Our target was the exodeoxyribonuclease 7 small subunit from Eubacteriales.

Target sequence: MSDKIEMTYEQAVSELEEIISKLESGEASLDDSIALYSRGMELSKFCKEKLDAIEKKISILSQDGANESAFGESV

Starting binder, a miniprotein: EEEAEELLEEAEEEEEEAEEIEEALARAKRKIRRLARKARGSSRRTRRLLRRAERLVDRRYRIYRLLLRLIRILLRIIARQ

Computed backbone of the complex, before any changes:
């Protein structure tokens, strides 16, 4: 049982949007802006990894599902 | 010093890579939508896979759009220093 709300894809996207908004405001110092950028890159990587995991599941199900492709049709 | 220049170069490389991927994802979105229209007579499994593929591509496209905004704003901040 998962009783802790780990960072989800949607939470990571929301934090990334907040970081971008804060940077766009122009109020952060250069040092703070670099730190925010680094955090944003981490969140982006996290989101990519989550989507990669889902993509692998879809590809596996497609192969198990009578040789159907997730992104294309055999013609 | 040279640290800012290195960050700028890295960000510009990341921007170029992200732009290529964003464009590829935009093309994939259009292709999946065309396939979904053609798949109206296909099996339920095929239609489900196409809808899931479409949602996945949409989510990935959103991430790259946000990544590009992040990179571009950093580049503007550095350029104003």

Every structure and outcome here was computed, and none was measured in an experiment.

## Trial 1

We began with L56→N, I71→D, L74→W and Q81→I in the binder. L56 had rested on the target's E55, L74 on Y37 and Q81 on L30, while I71 only grazed Y37. This variant was predicted to bind worse than the starting design, our running best.

The binder shifted on the target. N56 moved to I58 and D71 lost touch, while W74 and I81 kept their partners. Polar replacements for two hydrophobic side chains may have hurt, but no swap could be singled out.

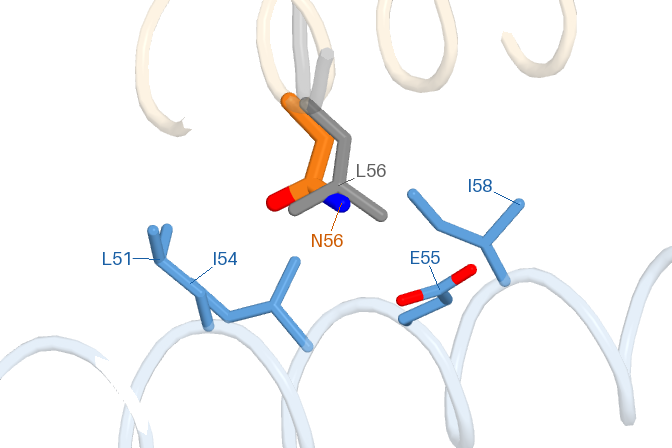
L56→N near the target's L51, I54, E55 and I58, with the old side chain in gray, the new one in orange and target residues in blue. Each close-up shows one of several predicted models, with close polar atoms joined by dashes; the text counts only contacts that most of the models share.

## Trial 2

Next came R59→K and I63→L. The binder's R59 had touched the target's Y9 and L51, with a backbone hydrogen bond to Y9 and a salt bridge to E10. I63 had sat against Y9 and C47. With these swaps, the binder was predicted to bind more readily, and both were carried forward.

K59 kept arginine's contacts, L63 lay against C47 and K48, and the binder's R45 and R60 gained hydrogen bonds to the target's backbone. Leucine's different branching may have seated the helix better, though the credit belonged to the pair.

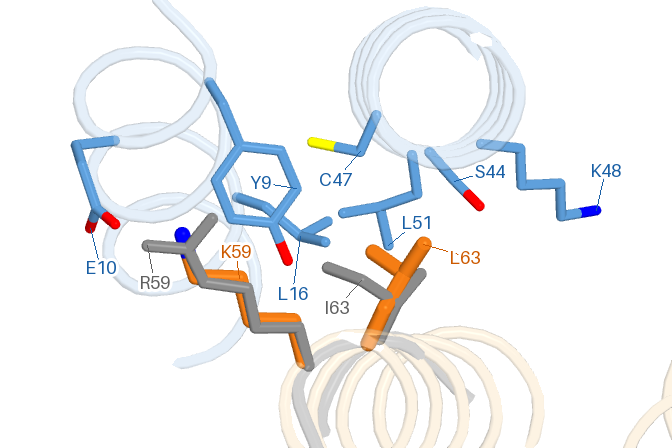
I63→L and R59→K among the target's Y9, E10, C47, K48 and L51.

## Trial 3

Y64→G removed a binder ring that had leaned on the target's K48. Relative to the running best, the variant was expected to bind far worse.

G64 made no lasting contact. Glycine has no side chain and also loosens helices, so either effect could have been responsible.

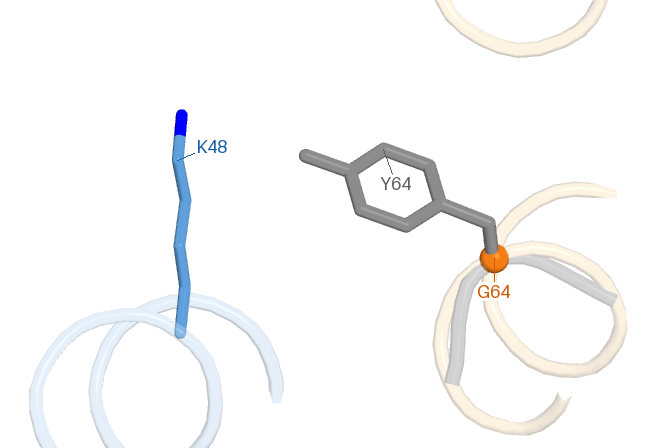
Y64→G beside the target's K48.

## Trial 4

L56→K and L66→S replaced two binder leucines. In the running best, L56 nestled among the target's L51, I54, E55 and I58, and L66 against L16, E17 and I20. The model suggested that these swaps rendered the binder far less potent at binding.

No reliable bound structure emerged. Both sites were largely hydrophobic, and plausibly ill suited to a charge or a small hydroxyl group.

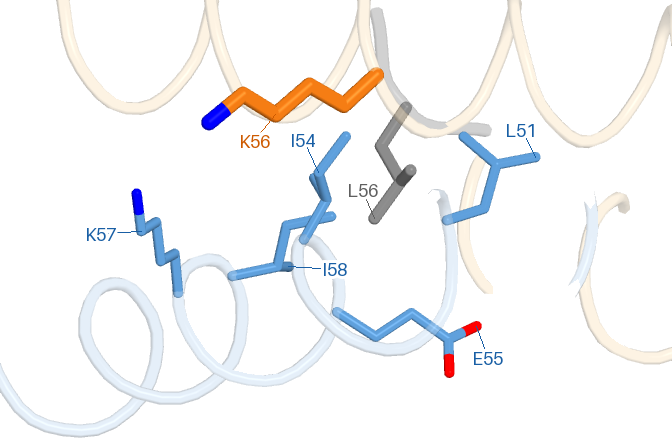
L56→K near the target's L51, I54, E55 and I58.

## Trial 5

Here L56→K came with K59→W, L66→T and I73→V. Besides the two leucines, this changed the binder's K59, salt-bridged to the target's E10, and I73, which touched L23 and E24. Once these swaps were made, the binder was expected to grip far more loosely than the running best.

K56 held only I54, and T66 only L16. W59 lay against E6 and Y9 without the salt bridge, while V73 kept its neighbors. Thinner packing and the lost charge pair probably both mattered.

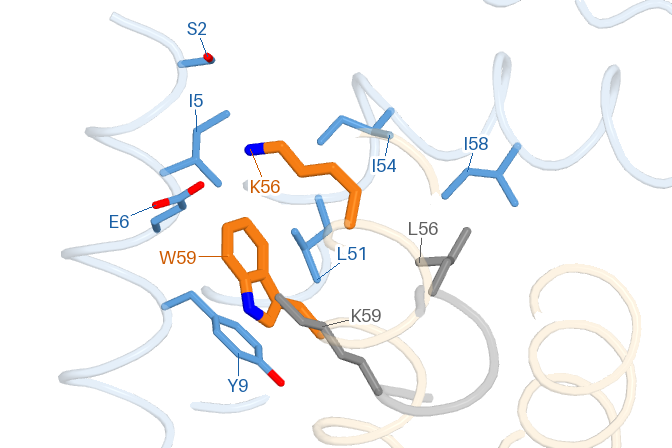
K59→W and L56→K near the target's E6, Y9, L51, I54 and I58.

## Trial 6

This trial combined L7→E, K59→R, L66→P and L70→F. The binder's L7 had covered the target's I34 and Y37, and L70 had sat among I20, Y37, G40 and M41. K59 paired with E10, and L66 touched L16, E17 and I20. The prediction marked the set as a large downgrade to binding.

The model could not place the binder with confidence. Proline within the binding helix was a natural suspect, although a charge at 7 or extra bulk at 70 could also have contributed.

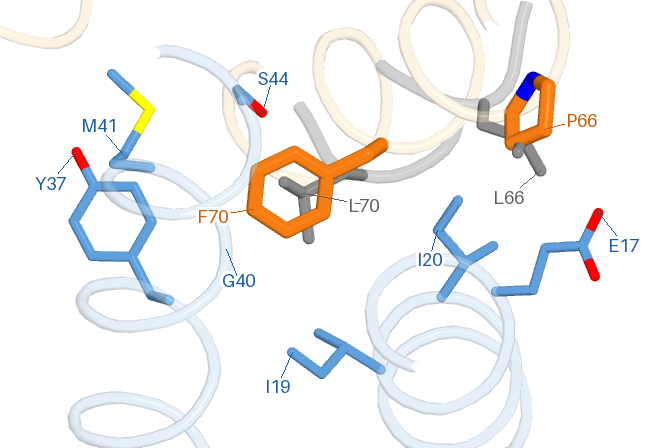
L70→F and L66→P near the target's E17, I20, Y37, G40 and M41.

## Trial 7

Now we had L7→V, A11→E, K59→E and R60→L. The binder's L7 had touched the target's I34 and Y37, and A11 had brushed Y37. K59 had a salt bridge to E10, and R60 to D52 and E55. According to the prediction, the variant bound far worse than the running best.

Again there was no trustworthy complex. Reversing one positive charge and removing another, both facing acidic target residues, was a likely cause.

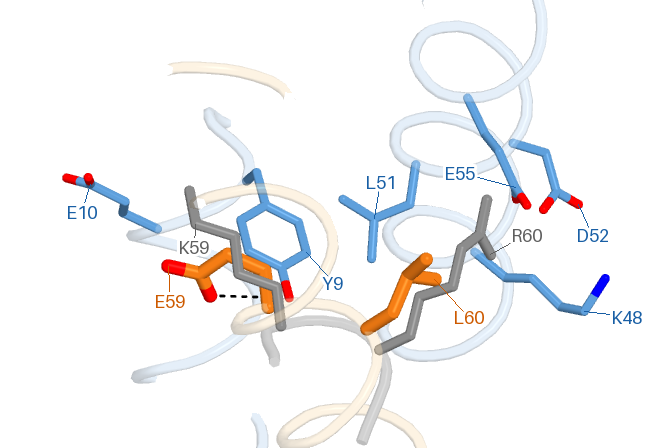
R60→L and K59→E near the target's E10, L51, D52 and E55.

## Trial 8

E14→V changed a residue in the binder's first helix that had rested on the target's M41. With valine there, the binder was predicted to bind far less readily.

The binder's position became uncertain. Valine is shorter than glutamate and less comfortable in a helix, which may have outweighed its hydrophobic match to methionine.

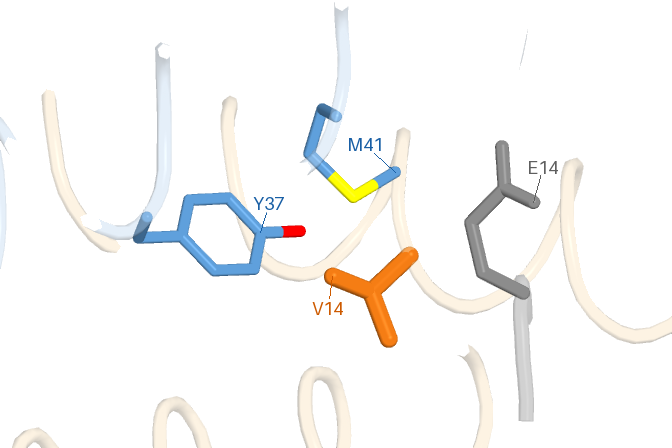
E14→V near the target's Y37 and M41.

## Trial 9

The swaps were K31→E, R60→A, L66→E and L74→F. The binder's K31 had no steady partner. R60 had paired with the target's D52 and E55, L66 had touched L16, E17 and I20, and L74 had met Y37. Relative to the running best, this combination was predicted to bind worse.

A60 lost the salt bridges, and E66 put a negative charge beside the target's E17. Those costs seemingly exceeded any benefit from F74 reaching I34 as well as Y37.

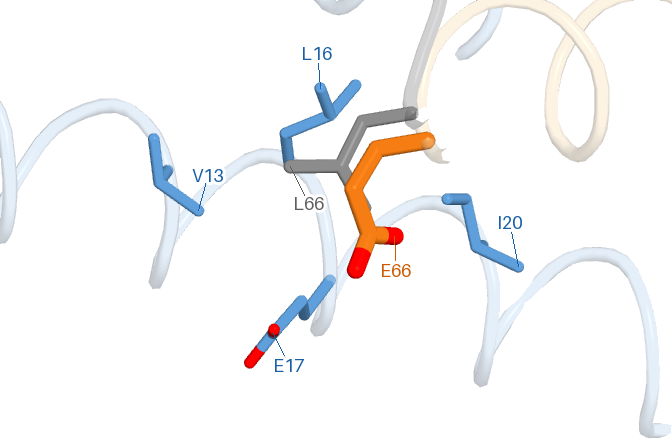
L66→E near the target's V13, L16, E17 and I20.

## Trial 10

L66→Y and L67→N changed neighboring binder leucines, the first against the target's L16, E17 and I20, the second against M41. In the model, the pair left the binder far less potent at binding.

No dependable bound arrangement appeared. Tyrosine may have crowded its site, and asparagine offered methionine a polar partner.

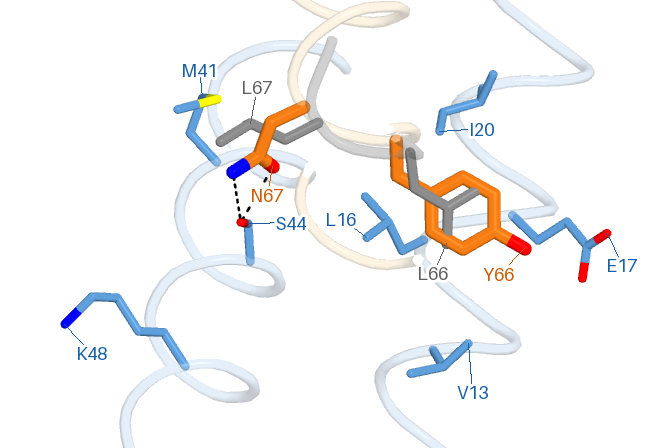
L66→Y and L67→N near the target's L16, E17, I20 and M41.

## Trial 11

R52→L replaced a binder arginine lying against the target's I58. Once it was made, the binder was expected to grip more tightly, and this became the running best.

L52 touched the same I58. Leucine presumably suited that hydrophobic neighbor better, supplying packing without a charge that had no salt bridge to the target.

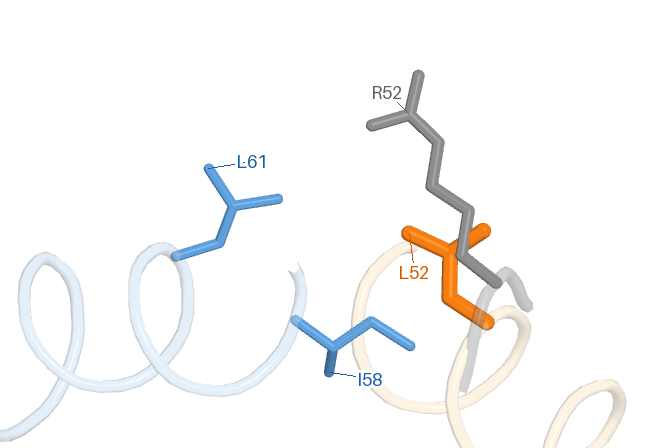
R52→L near the target's I58 and L61.

## Trial 12

Then came R45→T and L74→Y. The binder's R45 had bonded to the backbone of the target's L61 and paired with D64, while L74 touched Y37. The computed effect on binding was roughly neutral, so the running best stayed.

T45 bonded to the backbone of A66 instead. Y74 reached I34 as well as Y37, but the binder's L7 lost Y37. Gains and losses may have cancelled.

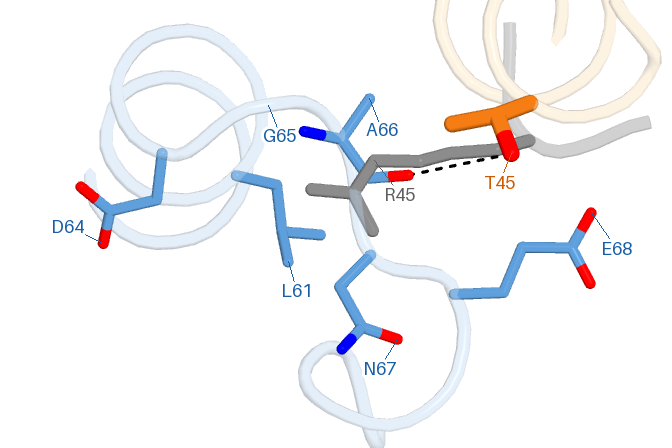
R45→T near the target's L61, D64 and A66.

## Trial 13

This trial brought K38→A, L49→I, L67→T and I73→T. The binder's K38 had no regular contact. L49 had touched the target's L61 and S62, L67 had met M41, and I73 had met L23 and E24. The variant was predicted to bind worse than the running best.

I49 lost L61. Both threonines kept their partners, and T67 added a hydrogen bond to S44. Reduced hydrophobic packing at 49 or 67 may have been the cost.

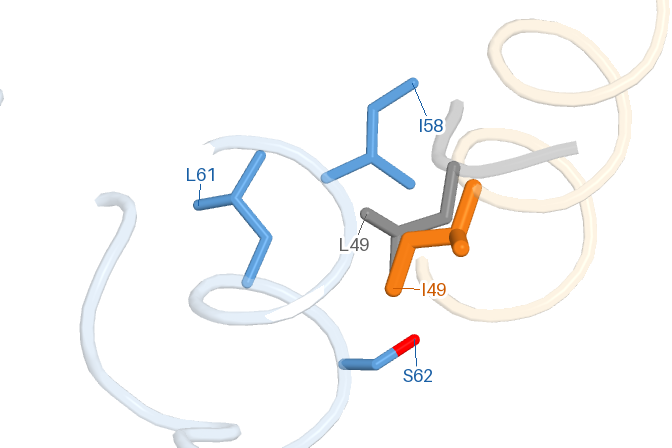
L49→I near the target's I58, L61 and S62.

## Trial 14

E14→V returned, now in the binder carrying L52, where E14 still rested on the target's M41. The binder was again predicted to bind far less readily.

V14 made no steady contact. The binder's L7 also lost I34 and Y37, and L56 lost I58, suggesting that position 14 helped seat both helices.

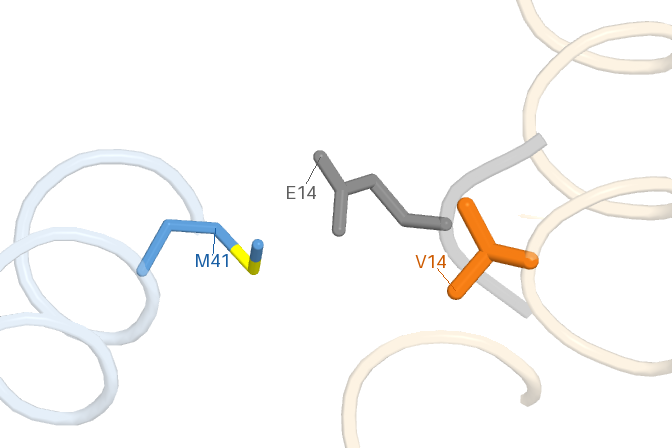
E14→V beside the target's M41.

## Trial 15

L56→F put a ring where the binder's leucine had fitted among the target's L51, I54, E55 and I58. Relative to the running best, its computed binding was far worse.

F56 touched those same residues, so the contacts did not explain the drop. Perhaps the site needed leucine's shape as well as its hydrophobicity.

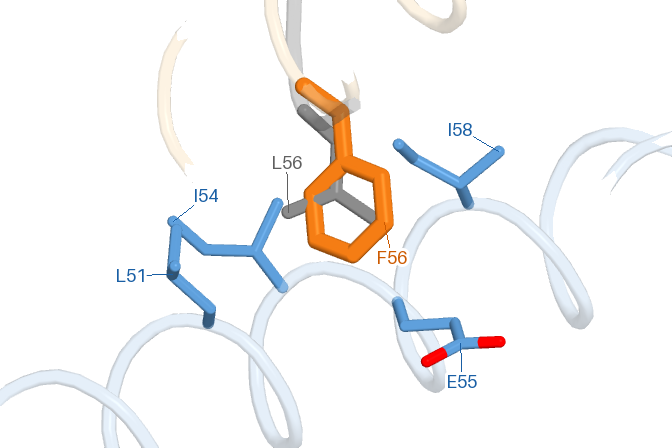
L56→F among the target's L51, I54, E55 and I58.

## Trial 16

The swaps here were R45→D, T46→S, R60→K and L66→N. The binder's R45 had engaged the target's L61 and D64, and T46 had no steady partner. R60 had held L51, D52 and E55, and L66 had touched L16, E17 and I20. Together, the model suggested, they made the binder far less potent at binding.

D45 lost contact, and N66 retained only I20. K60 preserved the salt bridges but not the hydrogen bond to L51's backbone. The damage may well have been shared.

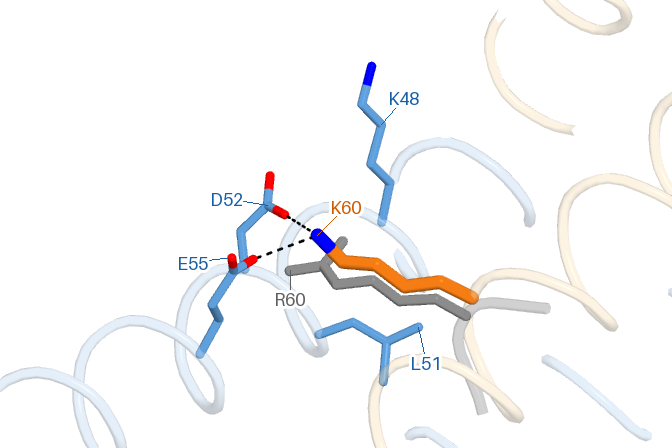
R60→K near the target's K48, L51, D52 and E55.

## Trial 17

L74→E and Q81→M altered the binder's far end, where L74 met the target's Y37 and Q81 met L30. With both made, the expected grip was far looser than that of the running best.

E74 hydrogen-bonded to Y37, but M81 lost contact, and the binder's L7 and E14 came away from their partners. A charge beside this hydrophobic patch may have displaced the first helix.

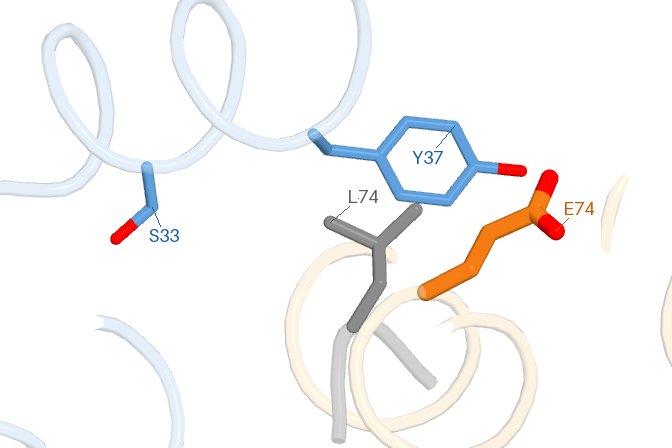
L74→E near the target's S33 and Y37.

## Trial 18

E14→F placed a ring where the binder's glutamate had rested on the target's M41. The prediction made this a large downgrade to binding.

F14 found no steady partner, while the binder's L7 lost I34 and L56 lost I58, despite new contacts near the target's tail. With valine also faring badly, glutamate's flexible, polar side chain seemed better suited here than a hydrophobic one.

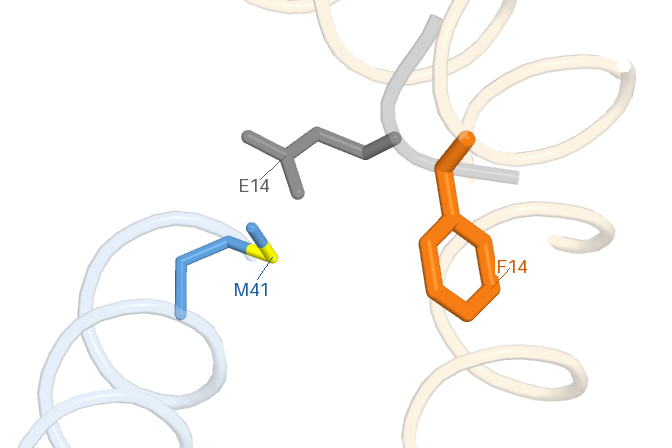
E14→F beside the target's M41.

## Trial 19

This trial combined A4→I, E54→G, R60→Y and I73→T. The binder's A4 and E54 had no lasting contacts. R60 had held the target's L51, D52 and E55, and I73 had touched L23 and E24. According to the prediction, the variant bound better than the running best, and all four swaps were kept.

Y60 gave up the salt bridges but lay against L51 and hydrogen-bonded to D52 and to the backbone of both residues. I4 grazed I34, G54 stayed out of contact, T73 kept its neighbors, and the binder's I77 gained L23. Tyrosine's mix of packing and hydrogen bonding was a plausible contributor, though it was never tested alone.

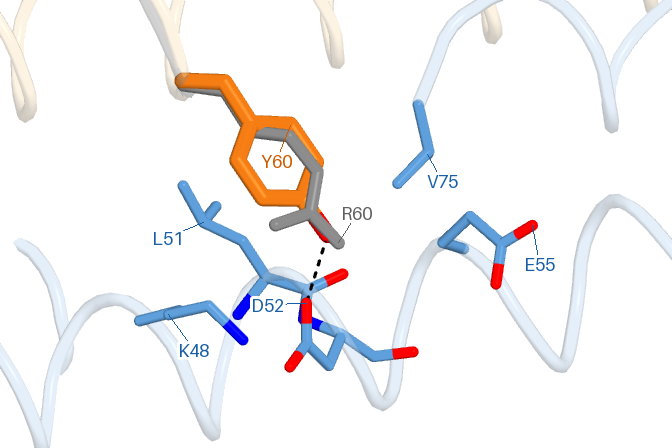
R60→Y near the target's K48, L51, D52 and E55.

## What the predictions favored

That design was the overall best, predicted to bind far better than the start, with a confidently modelled interface. It carried A4→I, R52→L, E54→G, R59→K, R60→Y, I63→L and I73→T.

Final binder: EEEIEELLEEAEEEEEEAEEIEEALARAKRKIRRLARKARGSSRRTRRLLRLAGRLVDKYYRLYRLLLRLIRTLLRIIARQ

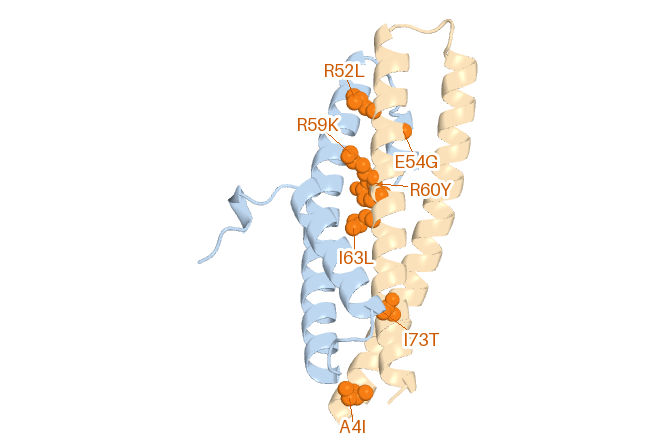
The final complex, with the target in pale blue, the binder in pale orange and side chains that differ from the start as orange spheres.

The predictions favored a run of leucines along the binder's second helix. L52 and L56 lay by the target's I58, L63 by C47, L66 by L16 and I20, and L67, L70 and L74 by M41 or Y37. From the first helix, L7 covered I34 and Y37, and E14 met M41.

Alongside that run, the best design set positive charges against the target's acids, with K59 at E10, R62 at E17 and R69 at E24, although 62 and 69 were never varied. Position 60 did well with tyrosine, which could both pack and hydrogen-bond, and 73 tolerated threonine.

Single swaps argued most clearly against valine or phenylalanine at 14, phenylalanine at 56 and glycine at 64. Combined swaps also cautioned against replacing L66, putting polar residues at 56 or 67, and placing glutamate at 59 or 74. Overall, the predictions favored hydrophobic side chains of the right shape, flanked by polar groups matched to the target's charges.